A phenylalanine on a loop of the target, a PilZ domain-containing protein from Alteromonadaceae, marks one side of the site where an 84-residue helical minibinder sits. Nothing here is measured: all structures and binding effects are computed predictions.

Target sequence: MLAYDDNRNFYRMLINAECKITTKDDSFTGVCKDLSASGMSFELENKLLTVGTTVTIEIDSQNREIPSFSADAKVVREPISHDNKYVIGVKFTQMH

Starting binder: EEEEEEEEQEQLSGLIITLHLFPKVRKIVEENGDEPTEEEIFRAYYRRFRRYFSSRRRKKFRKKFARNFRRDIRLLLKERKEEQ

In silico complex, binder last:
Amino acid sequence: MLAYDDNRNFYRMLINAECKITTKDDSFTGVCKDLSASGMSFELENKLLTVGTTVTIEIDSQNREIPSFSADAKVVREPISHDNKYVIGVKFTQMH
Amino acid sequence: EEEEEEEEQEQLSGLIITLHLFPKVRKIVEENGDEPTEEEIFRAYYRRFRRYFSSRRRKKFRKKFARNFRRDIRLLLKERKEEQ
Repeated sequence: MLAYDDNRNFYRMLINAECKITTKDDSFTGVCKDLSASGMSFELENKLLTVGTTVTIEIDSQNREIPSFSADAKVVREPISHDNKYVIGVKFTQMH
Repeated sequence: EEEEEEEEQEQLSGLIITLHLFPKVRKIVEENGDEPTEEEIFRAYYRRFRRYFSSRRRKKFRKKFARNFRRDIRLLLKERKEEQ
């Protein structure tokens, strides 16, 4: 069911938090669907990112005391399509 | 209702803190071998967020974060051992 499968039972939170996805050419607002220490999945409307695509992801902590999260990541699974939305799974490659 | 939203927000905050710490832990384990203990790793990186953890309002969150972070470190160390 998860779009990302590179951890073996790391703590994983199912959430619906806004994230910013930046590619080489564009940036998009997505919805983070799950998040763990090694990767995440997010949902984009009408935009597909293929396996191997690198992106920069930003997640606002919504807490002034905690730095926002930013990282480089790579798409590692074929996106799952549902109702004109794509759930894209990525593995973090470098944290900022 | 309100309690659930506070708990979800605390979990998100804890996970983001874990995301800031875990890449350094993973890199150390992968690059420098597997000599660091769970406690050594926790202690080495706890200070980056010490101000947040020292807040009295965050006592419940601090306990939950510590538990989840130690669990993830343990899983990472076990995973690497099994790959060898």

That phenylalanine, Phe10, meets the binder's first and third helices. The first helix also lies across the target's Met13, Leu35, Ile66 and Phe69. Every substitution is made in the binder, on the best design so far, called the baseline.

Q: Would you expect leucine in place of Arg58, isoleucine in place of Leu75 and alanine in place of Glu83 to help engagement?

A: No, they should hinder it. The variant cannot be placed reliably. Losing the salt bridge from loop residue Arg58 to the target's Glu65 may contribute.

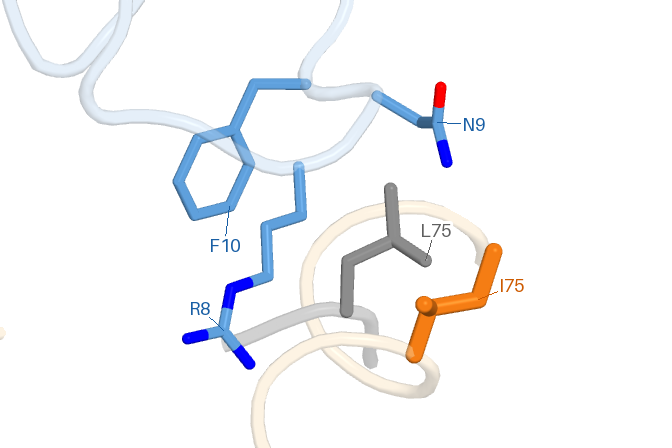
Isoleucine (orange) in place of Leu75 (gray), overlaid on the earlier pose beside target Arg8, Asn9 and Phe10 (blue). Here and below, any dashes link polar atoms that lie close in one sampled model; a bond that most other predictions lack is treated as absent in the text.

Q: Do phenylalanine in place of Leu19, methionine in place of Phe49 and phenylalanine in place of Arg57 strengthen, weaken or preserve binding?

A: They weaken it, by this prediction, and the pose is uncertain. Leu19 fits against target Leu35, Ala37 and Phe69, where a ring might be too bulky.

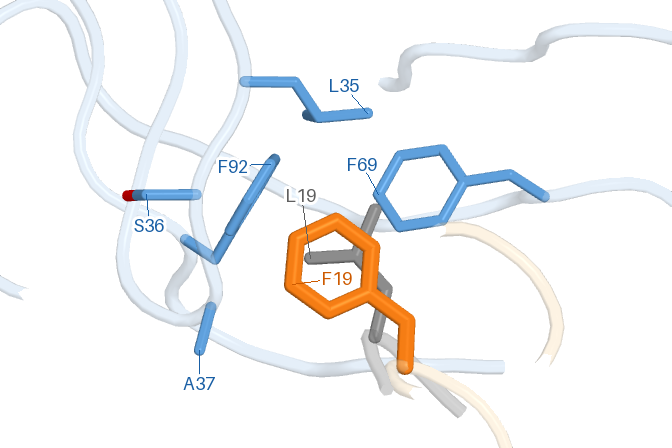
Phenylalanine in place of Leu19, with target Leu35, Ala37 and Phe69.

Q: Would glycine in place of Leu12, alanine in place of Arg26 and glutamine in place of Arg71 raise or lower predicted binding?

A: Lower it, most likely. No dependable pose emerges. The original residues only graze the target, but flexible glycine may destabilize the first helix.

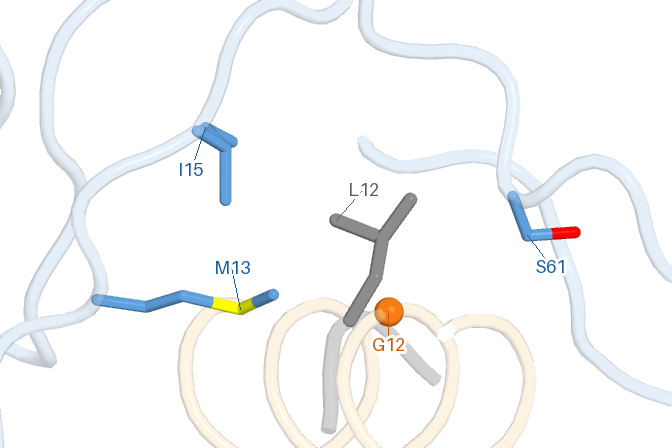
Glycine in place of Leu12, overlaid on the earlier pose near target Met13, Ile15 and Ser61.

Q: Does valine in place of Leu12 make a stronger binder than the baseline?

A: No, it is predicted to be weaker, with an unresolved pose. Leu12 only brushes target Met13, Ile15 and Ser61. Valine, like glycine, suits helices less well than leucine, which could explain both results.

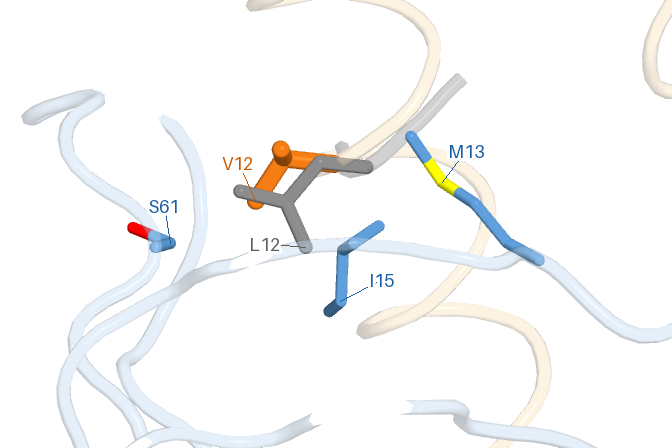
Valine in place of Leu12, overlaid on the earlier pose near target Met13, Ile15 and Ser61.

Q: What's the verdict on glutamate in place of both Leu19 and Leu75, with arginine in place of Leu76?

A: Unfavorable, with weaker predicted binding and no trustworthy pose. These leucines cover nonpolar target residues, including Leu35, Phe69 and Phe10, where burying charges is probably costly.

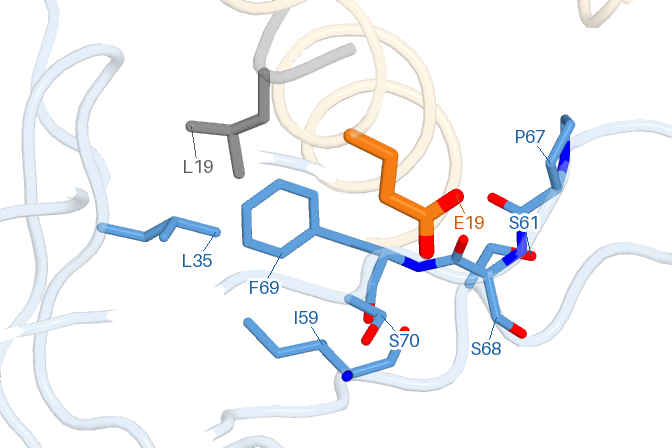
Glutamate in place of Leu19, overlaid on the earlier pose near target Leu35, Ile59 and Phe69.

Q: Would you expect phenylalanine in place of Leu15, valine in place of Pro36 and isoleucine in place of Leu75 to help engagement?

A: Yes, they should help greatly, and all three enter the baseline. In the first helix, Phe15 keeps leucine's contacts with target Met13, Leu35 and Ser36 and also reaches Tyr11. Val36, in a loop, makes no lasting contact, and Ile75 still meets target Asn9 and Phe10. The broad aromatic ring is a plausible cause, though it is not tested alone.

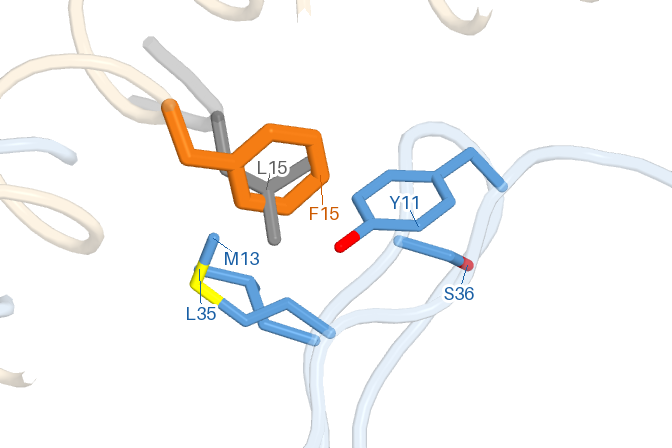
Phenylalanine in place of Leu15, with target Tyr11, Met13, Leu35 and Ser36.

Q: What is your best estimate for tyrosine in place of Gln9, tryptophan in place of Asp72 and isoleucine in place of Leu76?

A: Binding weakens sharply, by this prediction. Asp72's hydrogen bond to the target's Tyr11 backbone disappears, and the binder shifts. Trp72 bonds to the backbone of target Ser36 instead, position 76 moves from target Phe10 to Ala37, and Tyr9 bonds to target Asn63. The new contacts apparently cannot repay the disruption.

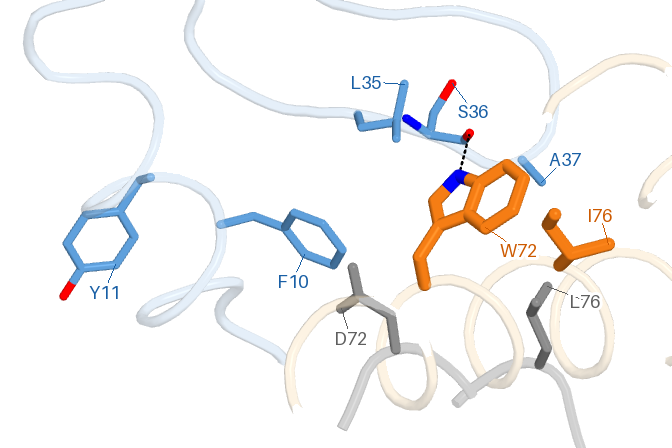
Tryptophan in place of Asp72 and isoleucine in place of Leu76, with target Phe10, Tyr11, Ser36 and Ala37.

Q: Would phenylalanine in place of Ile17 be expected to raise or lower binding?

A: Raise it, most likely, and this becomes the baseline. Both side chains rest on target Ile66, but the ring may cover it better. The binder's Tyr52 also gains a hydrogen bond to target Asn63, while its Ser13 loses one to the target's Ser61 backbone.

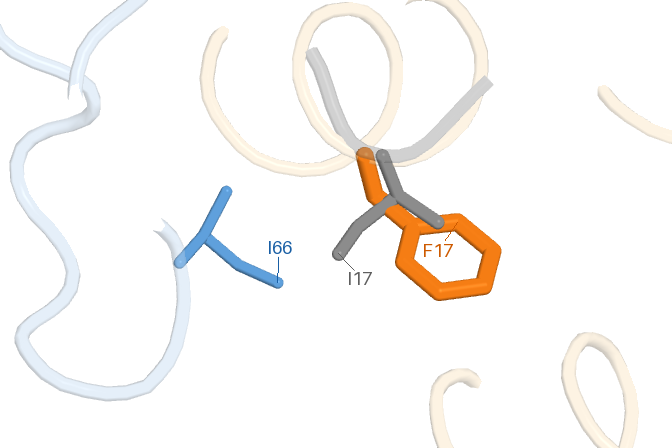
Phenylalanine in place of Ile17, with target Ile66.

Q: Is the variant with lysine in place of Gln9, asparagine in place of His20 and glutamate in place of Tyr52 a stronger binder?

A: No, it is modelled as much weaker. Lys9 loses the hydrogen bond to the target's Gln62 backbone, and Asn20 keeps the bond to target Pro67 but drops Ser68. Glu52 lets go of target Asn63 and Ile66, and the binder's Arg58 loses its salt bridge. These losses probably add up.

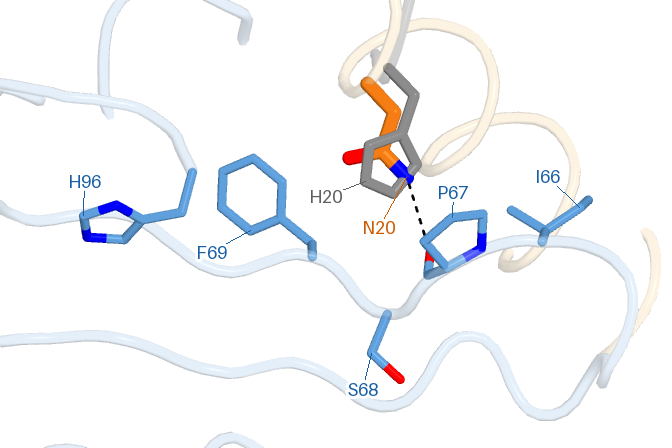
Asparagine in place of His20, with target Pro67 and Ser68.

Q: What's the verdict on arginine in place of Lys60?

A: Neutral: predicted binding is about the same, and the baseline stays. This third-helix position keeps its positive charge, and neither residue holds a target contact.

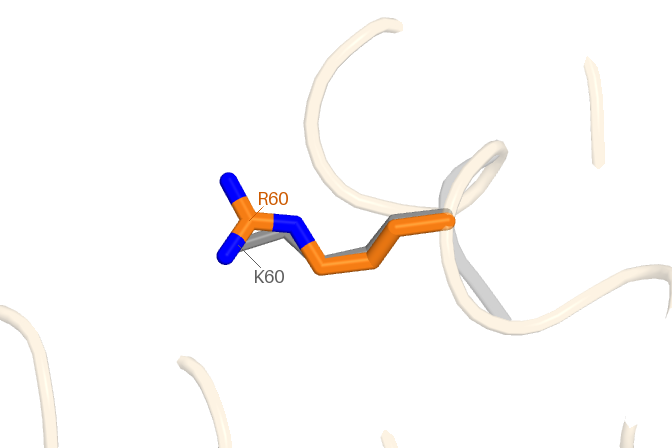
Arginine in place of Lys60, with no target residue close enough to draw.

Q: Would you expect methionine in place of Phe17, histidine in place of Arg71 and proline in place of Leu76 to help engagement?

A: No, they should hinder it severely, leaving no reliable pose. The original residues contact target Ile66, Asn9 and Phe10, respectively. Proline lacks a backbone hydrogen-bond donor and may also distort the third helix.

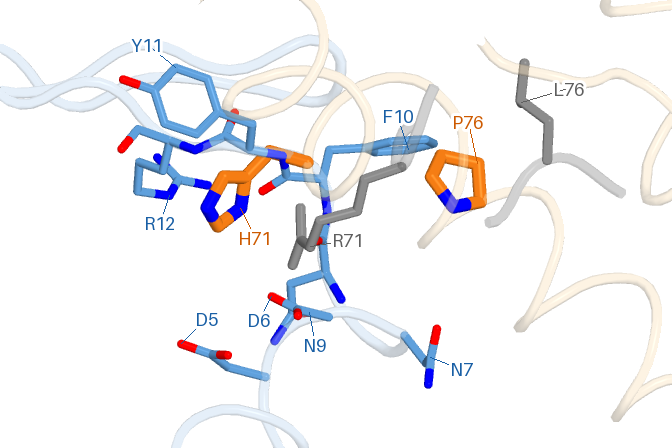
Histidine in place of Arg71 and proline in place of Leu76, overlaid on the earlier pose near target Asn9, Phe10 and Tyr11.

Q: Do methionine in place of Gln9, glutamine in place of Phe15 and phenylalanine in place of Leu19 strengthen, weaken or preserve binding?

A: They weaken it greatly, by this prediction, and placement is uncertain. Polar glutamine probably suits the patch around target Met13 and Leu35 poorly, and Phe19 may again crowd the interface.

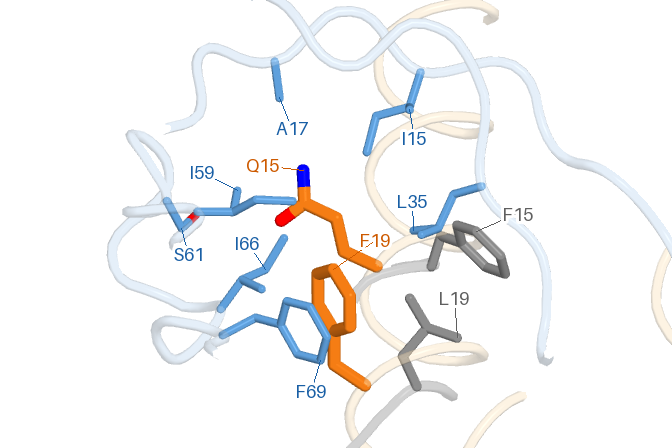
Phenylalanine in place of Leu19 and glutamine in place of Phe15, with target Ile15, Leu35 and Phe69.

Q: Would isoleucine in place of Phe15, phenylalanine in place of Pro23 and methionine in place of Ile75 raise or lower predicted binding?

A: Lower it a great deal, most likely. The binder's Ile15 touches the target's own Ile15 but gives up target Tyr11 and Ser36, while Met75 loses target Arg8. Phe23 adds target Phe69 and Phe92, seemingly without making up the difference.

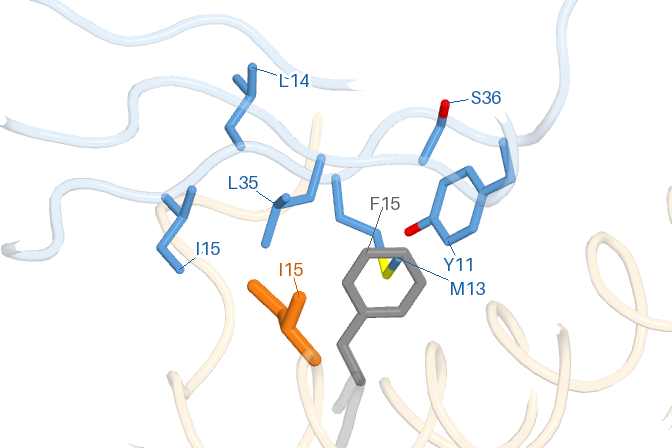
Isoleucine in place of Phe15, with target Tyr11, Met13, Ile15 and Leu35.

Q: Is the variant with leucine in place of Gln11, serine in place of Phe15 and leucine in place of Lys64 a stronger binder?

A: No, it is predicted to be far weaker, with no convincing pose. Gln11 rests on target Met13 and Lys64 skims target Tyr11, but the likeliest cost is trading Phe15's ring for a small polar group.

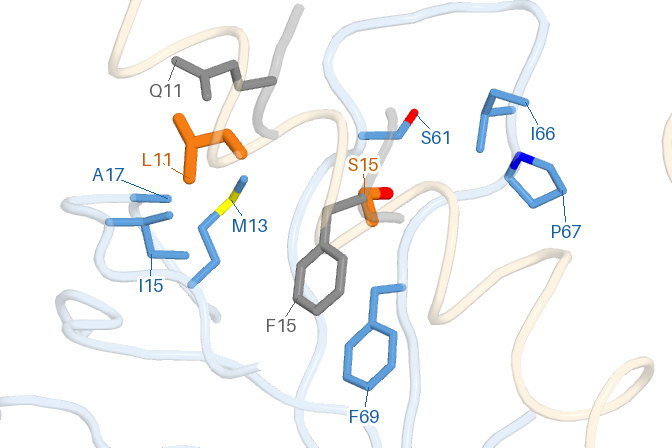
Serine in place of Phe15 and leucine in place of Gln11, overlaid on the earlier pose near target Met13 and Ile15.

Q: What's the verdict on serine in place of Glu1, alanine in place of Gly14 and lysine in place of Arg47?

A: Favorable: predicted binding improves, and all three join the baseline. None has a steady target contact before or after, so their contacts don't explain the gain. The binder's Ser13 regains its bond to the target's Ser61 backbone, perhaps because neighboring Ala14 steadies the helix.

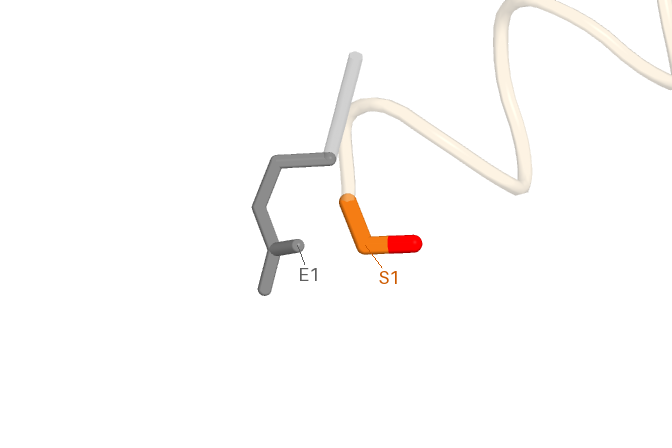
Serine in place of Glu1, with no target residue close enough to draw.

Q: Would you expect leucine in place of Phe17 to help engagement?

A: No, it should hinder it. Leu17 still meets target Ile66, while the binder's Phe65 loses target Met13. Phenylalanine beats both isoleucine and leucine in single substitutions, suggesting that its larger, flat surface matters here.

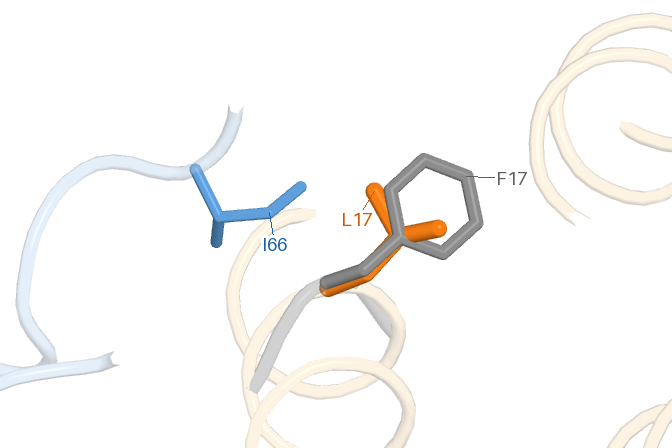
Leucine in place of Phe17, with target Ile66.

The best design carries Ser1, Ala14, Phe15, Phe17, Val36, Lys47 and Ile75. It is predicted to bind far better than the start, with a confidently modelled interface.

Final binder: SEEEEEEEQEQLSAFIFTLHLFPKVRKIVEENGDEVTEEEIFRAYYKRFRRYFSSRRRKKFRKKFARNFRRDIRILLKERKEEQ

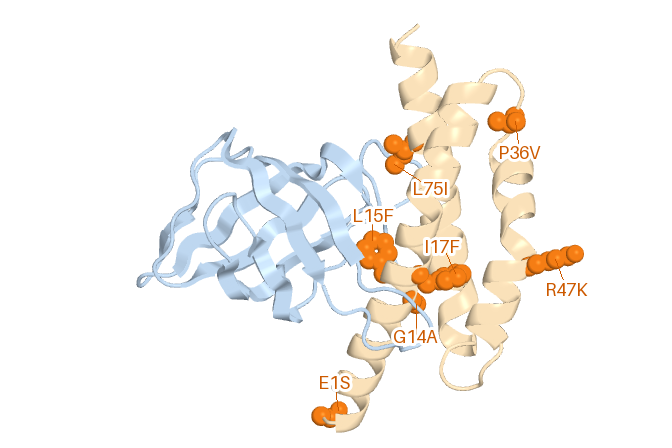
The final complex, with the target pale blue, the binder pale orange and side chains that differ from the start as orange spheres.

The predictions favor a first helix with a hydrophobic face: phenylalanine at 17 against target Ile66, phenylalanine at 15 across target Tyr11, Met13, Leu35 and Ser36, and leucine at 12 and 19. The binder's Phe22, Ile75 and Leu76 gather around target Phe10. Among these positions, only 12 and 17 are tested alone, so the other preferences are less certain.

Around that core, the favored design keeps polar anchors: Ser13, His20 and Asp72 bond to the target's backbone, Tyr52 to its Asn63, and Arg58 pairs with its Glu65. The predictions argue against giving up these anchors, putting charges on the hydrophobic face, shrinking position 15, adding bulk at 19 or 72, or introducing glycine or proline into the contacting helices.